How does a binder grip a surface where greasy side chains lie among charges and exposed backbone? It has to cover the hydrocarbon without stranding polar groups away from water. That was the problem at this largely helical site on a nuclear transport factor 2 family protein from Rhizobium leguminosarum.

The target sequence was: MQSSAAAILERWSEAERRGSALDLLEVLADQFVGVGPVGFVLSRETWVARFADGWAYESLVLDDVTFRGAGDWRIGVGTVSQEGVFQGRRTEGRFRATFVLDIGHGKVVAIQFTPIAEPPKTVKT

The starting binder was a nanobody: EVQLVESGGGLVQPGGSLRLSCTTSTSISSLLLVGWYRQAPGKQRELVASILRNGKTDYADSMKGRFTISRDNARNTVFLEMNNLTTEDTAVYYCNALKRERDGTVDSYWGQGTQVTVSS

Predicted starting complex, target first:
Amino acid sequence: MQSSAAAILERWSEAERRGSALDLLEVLADQFVGVGPVGFVLSRETWVARFADGWAYESLVLDDVTFRGAGDWRIGVGTVSQEGVFQGRRTEGRFRATFVLDIGHGKVVAIQFTPIAEPPKTVKT
Amino acid sequence: EVQLVESGGGLVQPGGSLRLSCTTSTSISSLLLVGWYRQAPGKQRELVASILRNGKTDYADSMKGRFTISRDNARNTVFLEMNNLTTEDTAVYYCNALKRERDGTVDSYWGQGTQVTVSS
């Protein structure tokens, strides 16, 4: 198994796209923590449970990912663009994402999403 | 608290089949996910198959086509049908379940395991 930072993120993003609880449980570290775009802190199990709660991706795209760090640890920063359905309602979002990666064990240790503001729309009142 | 009890393990010849059962102390519909893991001697525990509350199944690549996870909600039981077994399938098989608690956290529960031995 390759342990490069890019390979780990590809495994994570593919598991997300497929809604694969099995693949997420394999790529997320036991001590994983995720912080969603509104600030909720999610355990590994709660993160995986999103698919049982009705979330399904239509698309998930990572762009402009850069890595930094040394030894067995890397920090990835990039853009996540997603479209999905939650309980019949379509949603979409664009986020700056930070990933903490343990390349020694091939795991994602942490994820944080920050919403990227859209340009202002012209609104008639 | 959720209790999980595995059964159906045993000795089988190569090419044979077994069906494992995991009976839960609570309604299966209250569990977010039920999974089957296995651990062979000297090896790390690995996830074999999972089934979500909504019925979606998933399998490790090496098990696809040979193993089938299913459930019977009326009996609070999740099954793992294992076909075309080889000696490499020899392991202790564990049932695992995820449940959301009242405080919103998700807890993980494990059974004690059932031994599967594939030998001539």

Residues were numbered sequentially along each chain, without an antibody scheme. Nothing was measured in the lab: every structure was predicted, and every effect was judged from the computed interface.

We began with L52R, in the binder's CDR2, where leucine rested against the target's F51. The calculation strongly disfavored this mutant. It gave no reliable pose, so there were no new contacts to inspect, but a long, charged side chain was plausibly a poor replacement for hydrocarbon beside an aromatic ring.

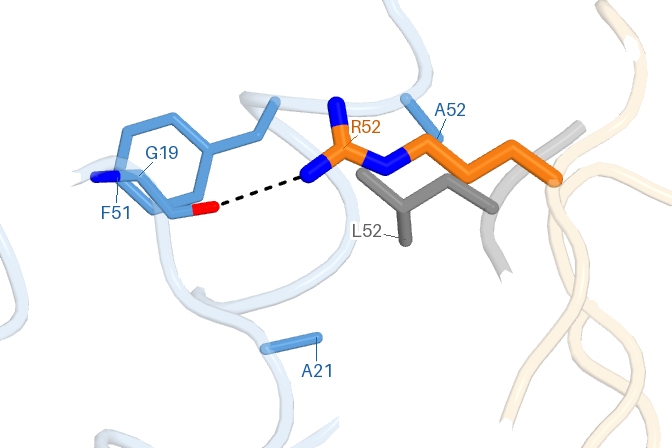
L52R near target G19, A21, F51 and A52, with the old side chain in gray, the new one in orange and target residues in blue. Only one of the repeated predictions is pictured each time, with dashes for its possible hydrogen bonds; the text follows the consensus of the predictions, so the two can differ.

Next came L32Q, in CDR1, whose leucine lay against target A49 and A52. This was predicted to stabilize the complex greatly, and the mutant became the parent, the design on which further substitutions were made. Glutamine touched the same alanines, so the contacts did not explain the gain. Perhaps its amide suited a partly exposed position while its methylenes preserved the packing.

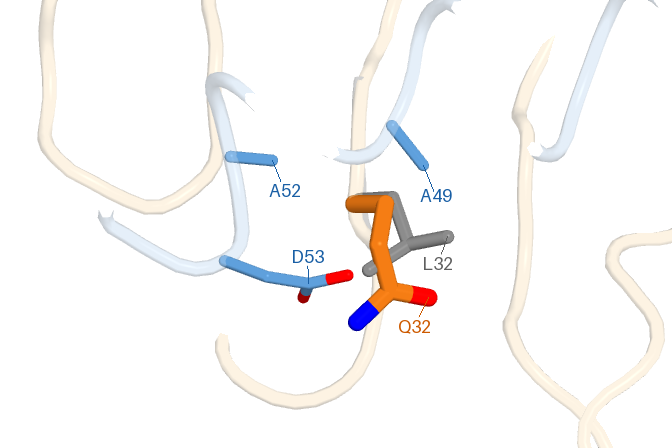
L32Q beside target A49, A52 and D53.

Q32K then replaced that glutamine, still seated on target A49 and A52. The predicted destabilization was large, and no dependable pose emerged. Lysine also offers methylenes and a polar tip, so its charge or extra reach may have been the trouble. Q32 stayed.

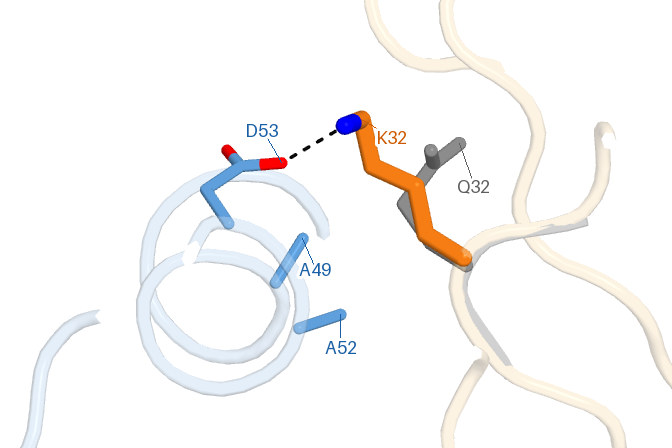
Q32K beside target A49, A52 and D53.

The next mutant combined L33T, Y59F and L98I. In the parent, L33 grazed target A21, L25 and V48, Y59 brushed target L22, and L98, in CDR3, leaned on target E45. The combination was heavily disfavored and could not be placed with confidence. Branching near the backbone at positions 33 and 98 might have disturbed packing, but this mutant could not assign blame.

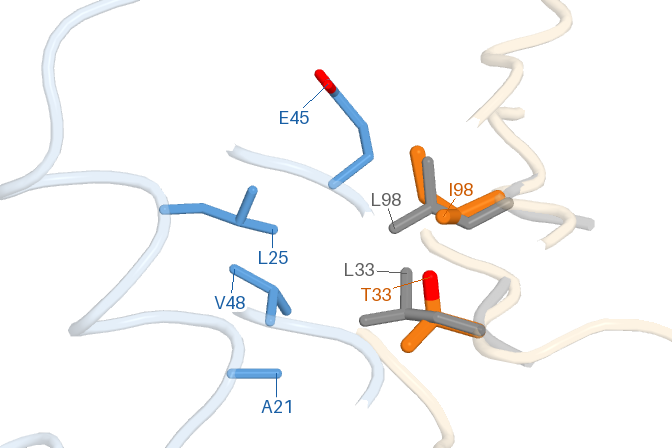
L98I and L33T, laid onto the parent's pose, with target A21, L25, E45 and V48.

D58G removed a CDR2 side chain that formed a salt bridge with target R18, hydrogen-bonded to S20 and lay against L22, though near the like charge of D23. It was predicted to destabilize the complex severely. Glycine scarcely reached L22, while the binder's L52 lost target F51 and its R53 lost bonds to target A52 and D53. Lost contacts and a more flexible backbone probably unsettled the loop.

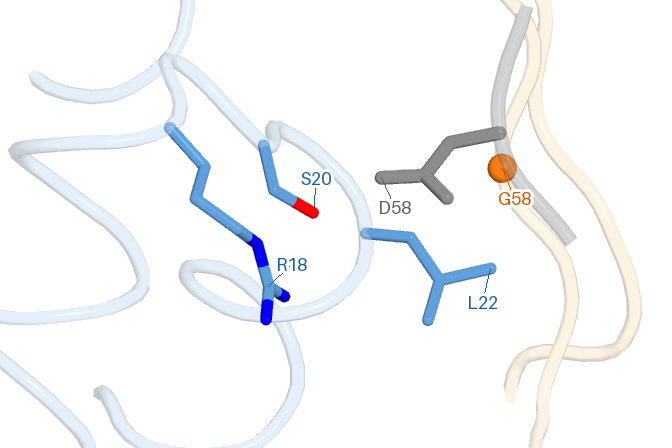
D58G with target R18, S20 and L22.

S50T added a methyl group to a CDR2 serine that only skimmed target L22. The calculation favored it, and T50 joined Q32 in the parent. Threonine packed against L22, suggesting that the methyl filled a small gap. The binder's D58 also no longer sat close to target D23, which may have eased repulsion.

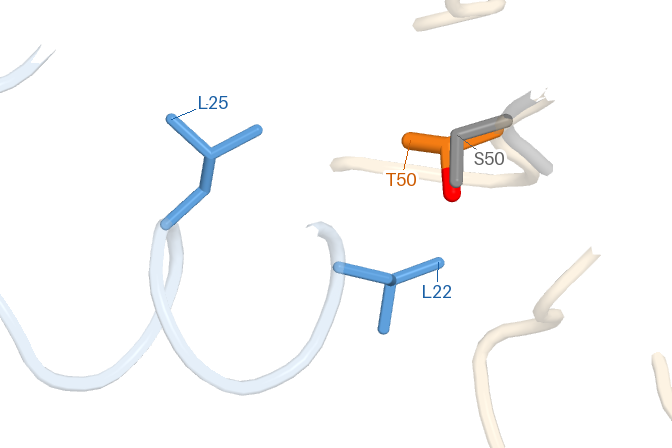
S50T with target L22 and L25.

Y59F was then made alone, taking the hydroxyl from a tyrosine in glancing contact with target L22. Predicted stability was essentially unchanged, and the parent was retained. Phenylalanine touched L22 just as lightly, so the hydroxyl seemed to matter little. The neighboring D58 gained a salt bridge to target R18 but also approached D23 again.

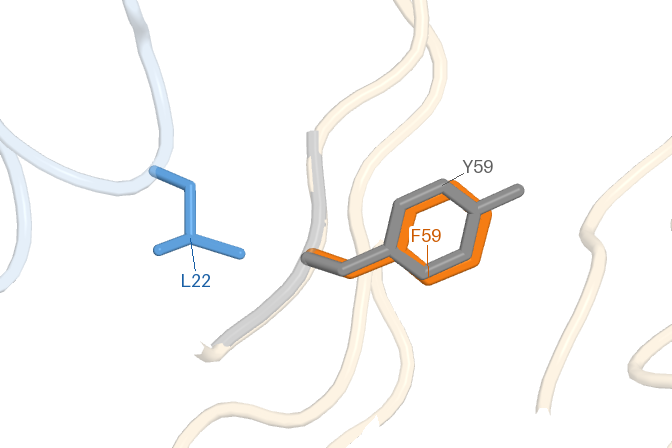
Y59F next to target L22.

L33T was also made alone, shortening the CDR1 leucine that grazed target A21, L25 and V48. It was sharply disfavored. Threonine made only faint contact with target A21 and A52, and no longer reached L25 or V48. The position apparently needed a larger, nonpolar side chain, and this substitution could have accounted for the earlier triple mutant's result.

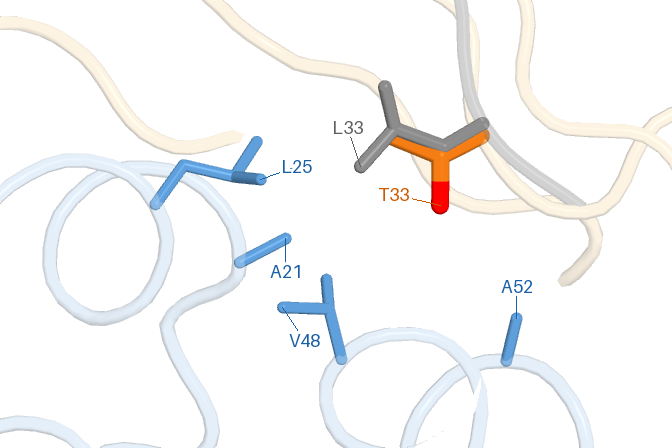
L33T among target A21, L25, V48 and A52.

Then came L33I, K56R and L98F together. L33 had its light contacts with target A21, L25 and V48, K56 hydrogen-bonded to the backbone of target R18 and G19, and L98 rested on target E45. The set was predicted to stabilize the complex, and all three substitutions were carried forward. I33 settled against V48, R56 kept the backbone bonds while packing against G19, and F98 spanned L25, E45 and V48. Elsewhere, the binder's L52 gained contact with target A52 as R53 lost its bond to that residue's backbone. Fuller packing was the likely reason, though no single substitution could be credited.

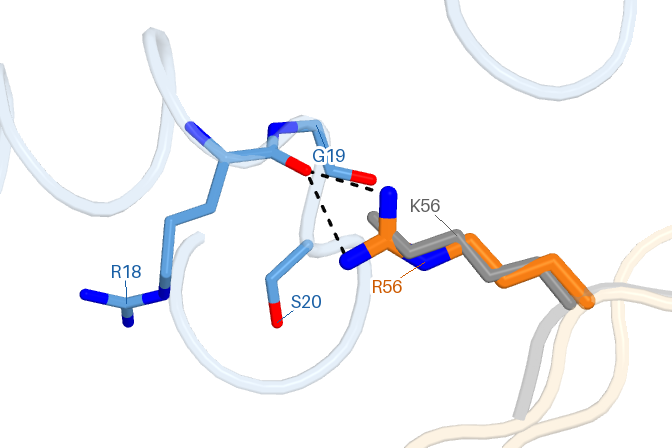
K56R with target R18, G19 and S20.

I33Y, L52G and R100F followed. I33 sat on target V48, L52 covered target F51 and A52, and R100, in CDR3, formed a salt bridge with target D53. The calculation disfavored this mutant by a wide margin and found no trustworthy pose. Crowding by tyrosine, a gap left by glycine or the missing charge pair could each have contributed.

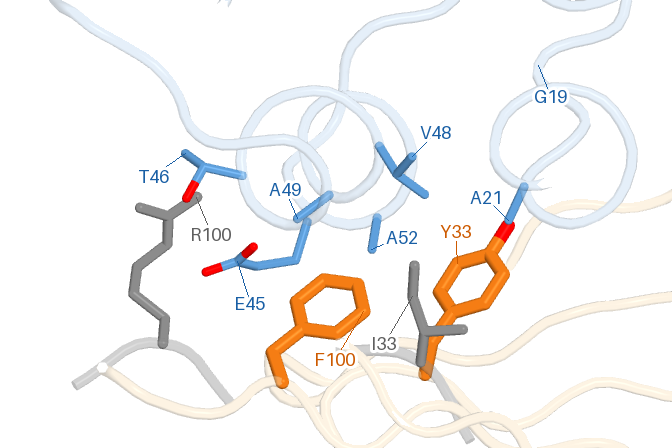
I33Y and R100F with target residues including A21, E45, V48 and A52.

Another mutant carried I33L, N54H and R100E. Here the parent's I33 met target V48, N54 just brushed target F51, and R100 paired with target D53. The substitutions were predicted to destabilize the complex and were dropped. H54 hydrogen-bonded to the backbone of F51 and touched target A52, and the binder's R53 regained its bond to A52. However, L33 made only slight contacts, and E100 put a negative charge beside D53. Repulsion and looser packing probably outweighed the new bonds.

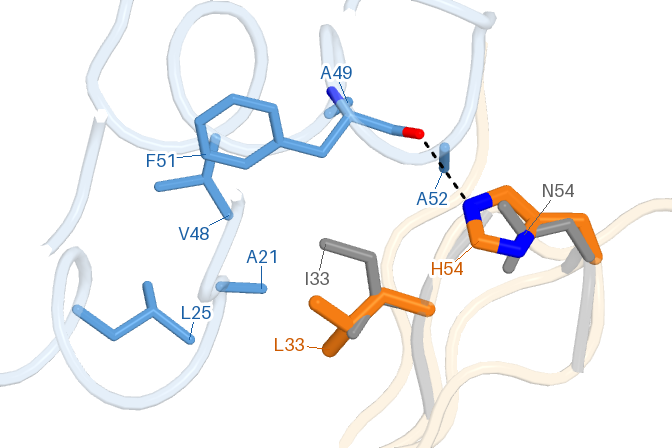
I33L and N54H with target residues including L25, V48, F51 and A52.

I33M, T50Q and R100I altered the side chains that met target V48, L22 and D53, respectively. This combination was strongly disfavored, leaving the binding geometry uncertain. Isoleucine could not form the salt bridge, and the longer methionine and glutamine may have fitted poorly, but their effects could not be separated.

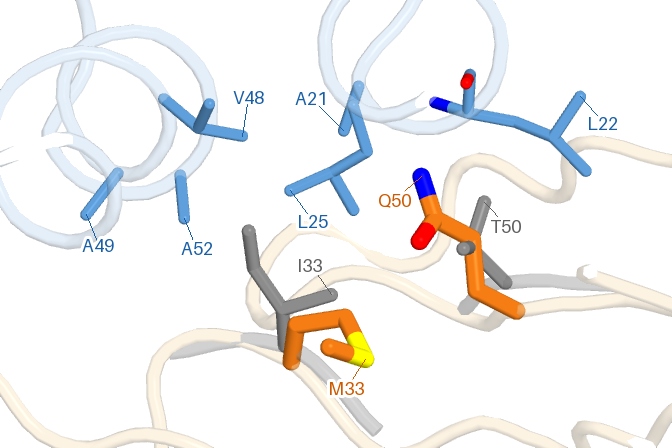
I33M and T50Q, laid onto the parent's pose, with target residues including L22, L25 and V48.

T50Y exchanged the threonine lying against target L22 for an aromatic residue. A large destabilization was predicted, with no credible pose. Since threonine had outperformed serine, the space seemed to have room for an added methyl but not a whole ring.

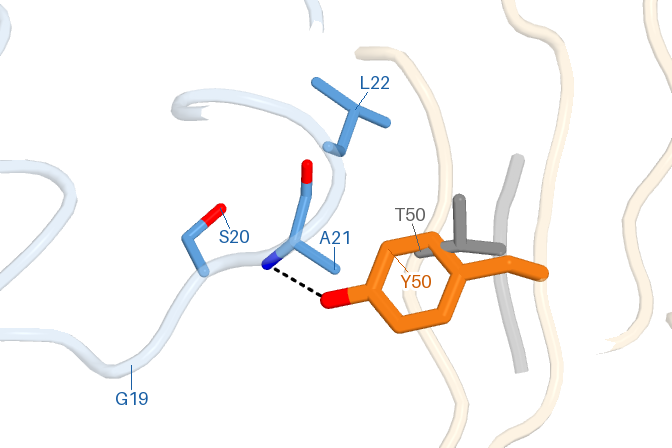
T50Y with target G19, S20, A21 and L22.

D58Y replaced an aspartate that, in this parent, simply rested against target L22. The calculation heavily disfavored it and did not settle on a pose. With glycine also disfavored here, aspartate's modest size and polarity may have mattered more than that contact suggested.

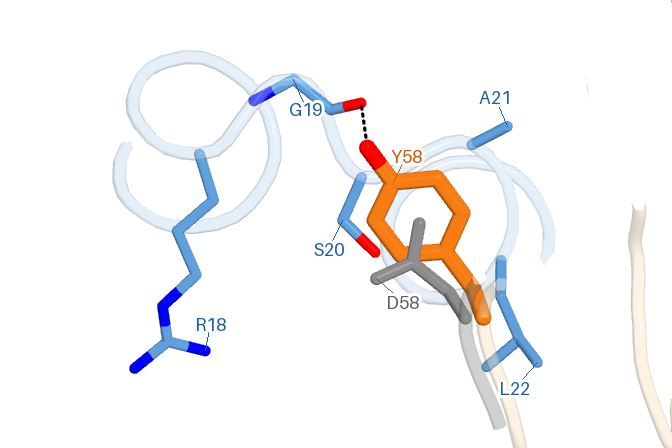
D58Y alongside target R18 through L22.

V106H changed a CDR3 valine that nestled against target E45, T46 and A49, with its backbone hydrogen-bonded to T46. It was predicted to destabilize the complex greatly. Histidine hydrogen-bonded to target S43 and still touched T46, but gave up the rest. Contacts shifted elsewhere too: the binder's L52, N54 and F98 gained some, while Q32 lost target A52, D58 lost target L22 and F98 lost target L25. The larger ring probably nudged the whole binder out of position.

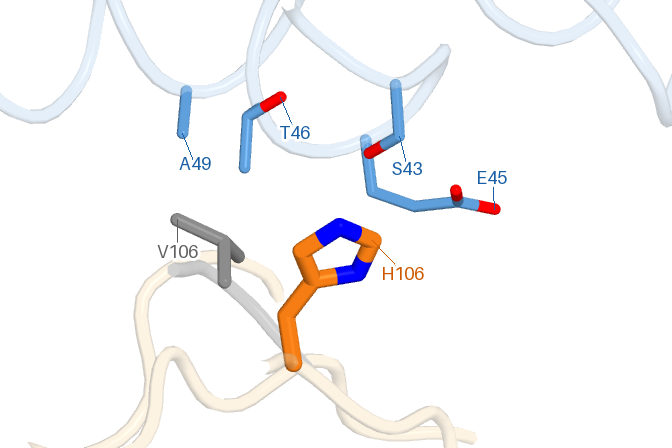
V106H with target S43, E45, T46 and A49.

The best design overall therefore carried L32Q, L33I, S50T, K56R and L98F. The calculation favored it greatly over the start, and its interface was predicted with confidence.

Its sequence was: EVQLVESGGGLVQPGGSLRLSCTTSTSISSLQIVGWYRQAPGKQRELVATILRNGRTDYADSMKGRFTISRDNARNTVFLEMNNLTTEDTAVYYCNAFKRERDGTVDSYWGQGTQVTVSS

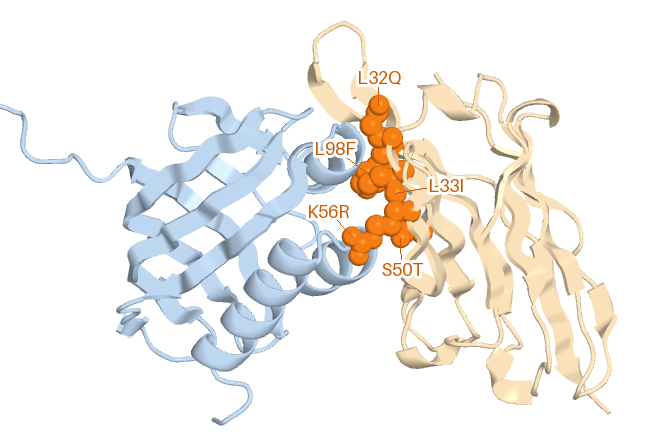
The whole final complex, with the target in pale blue, the binder in pale orange and side chains that differ from the start as orange spheres.

So what did this target want from a binder? The predictions favored closely fitted cover for its hydrophobic residues: framework L47 and a small, branched T50 on target L22, a nonpolar L52 on target F51 and A52, and I33 and an aromatic F98 around target V48. Around these, they favored neutral, polar Q32 over target A49 and A52, aspartate at 58, compact V106 against target T46, and positive side chains at 56 and 100, facing the target's R18 and G19 backbone and its D53, respectively. The evidence for I33, R56, F98 and R100 came only from combined substitutions.

The predictions argued against positive charge at binder positions 32 and 52, threonine at 33, bulky rings at 50, 58 and 106, glycine at 58, and probably an acid facing target D53. Where a new hydrogen bond came with the loss of existing contacts, the calculation preferred the parent.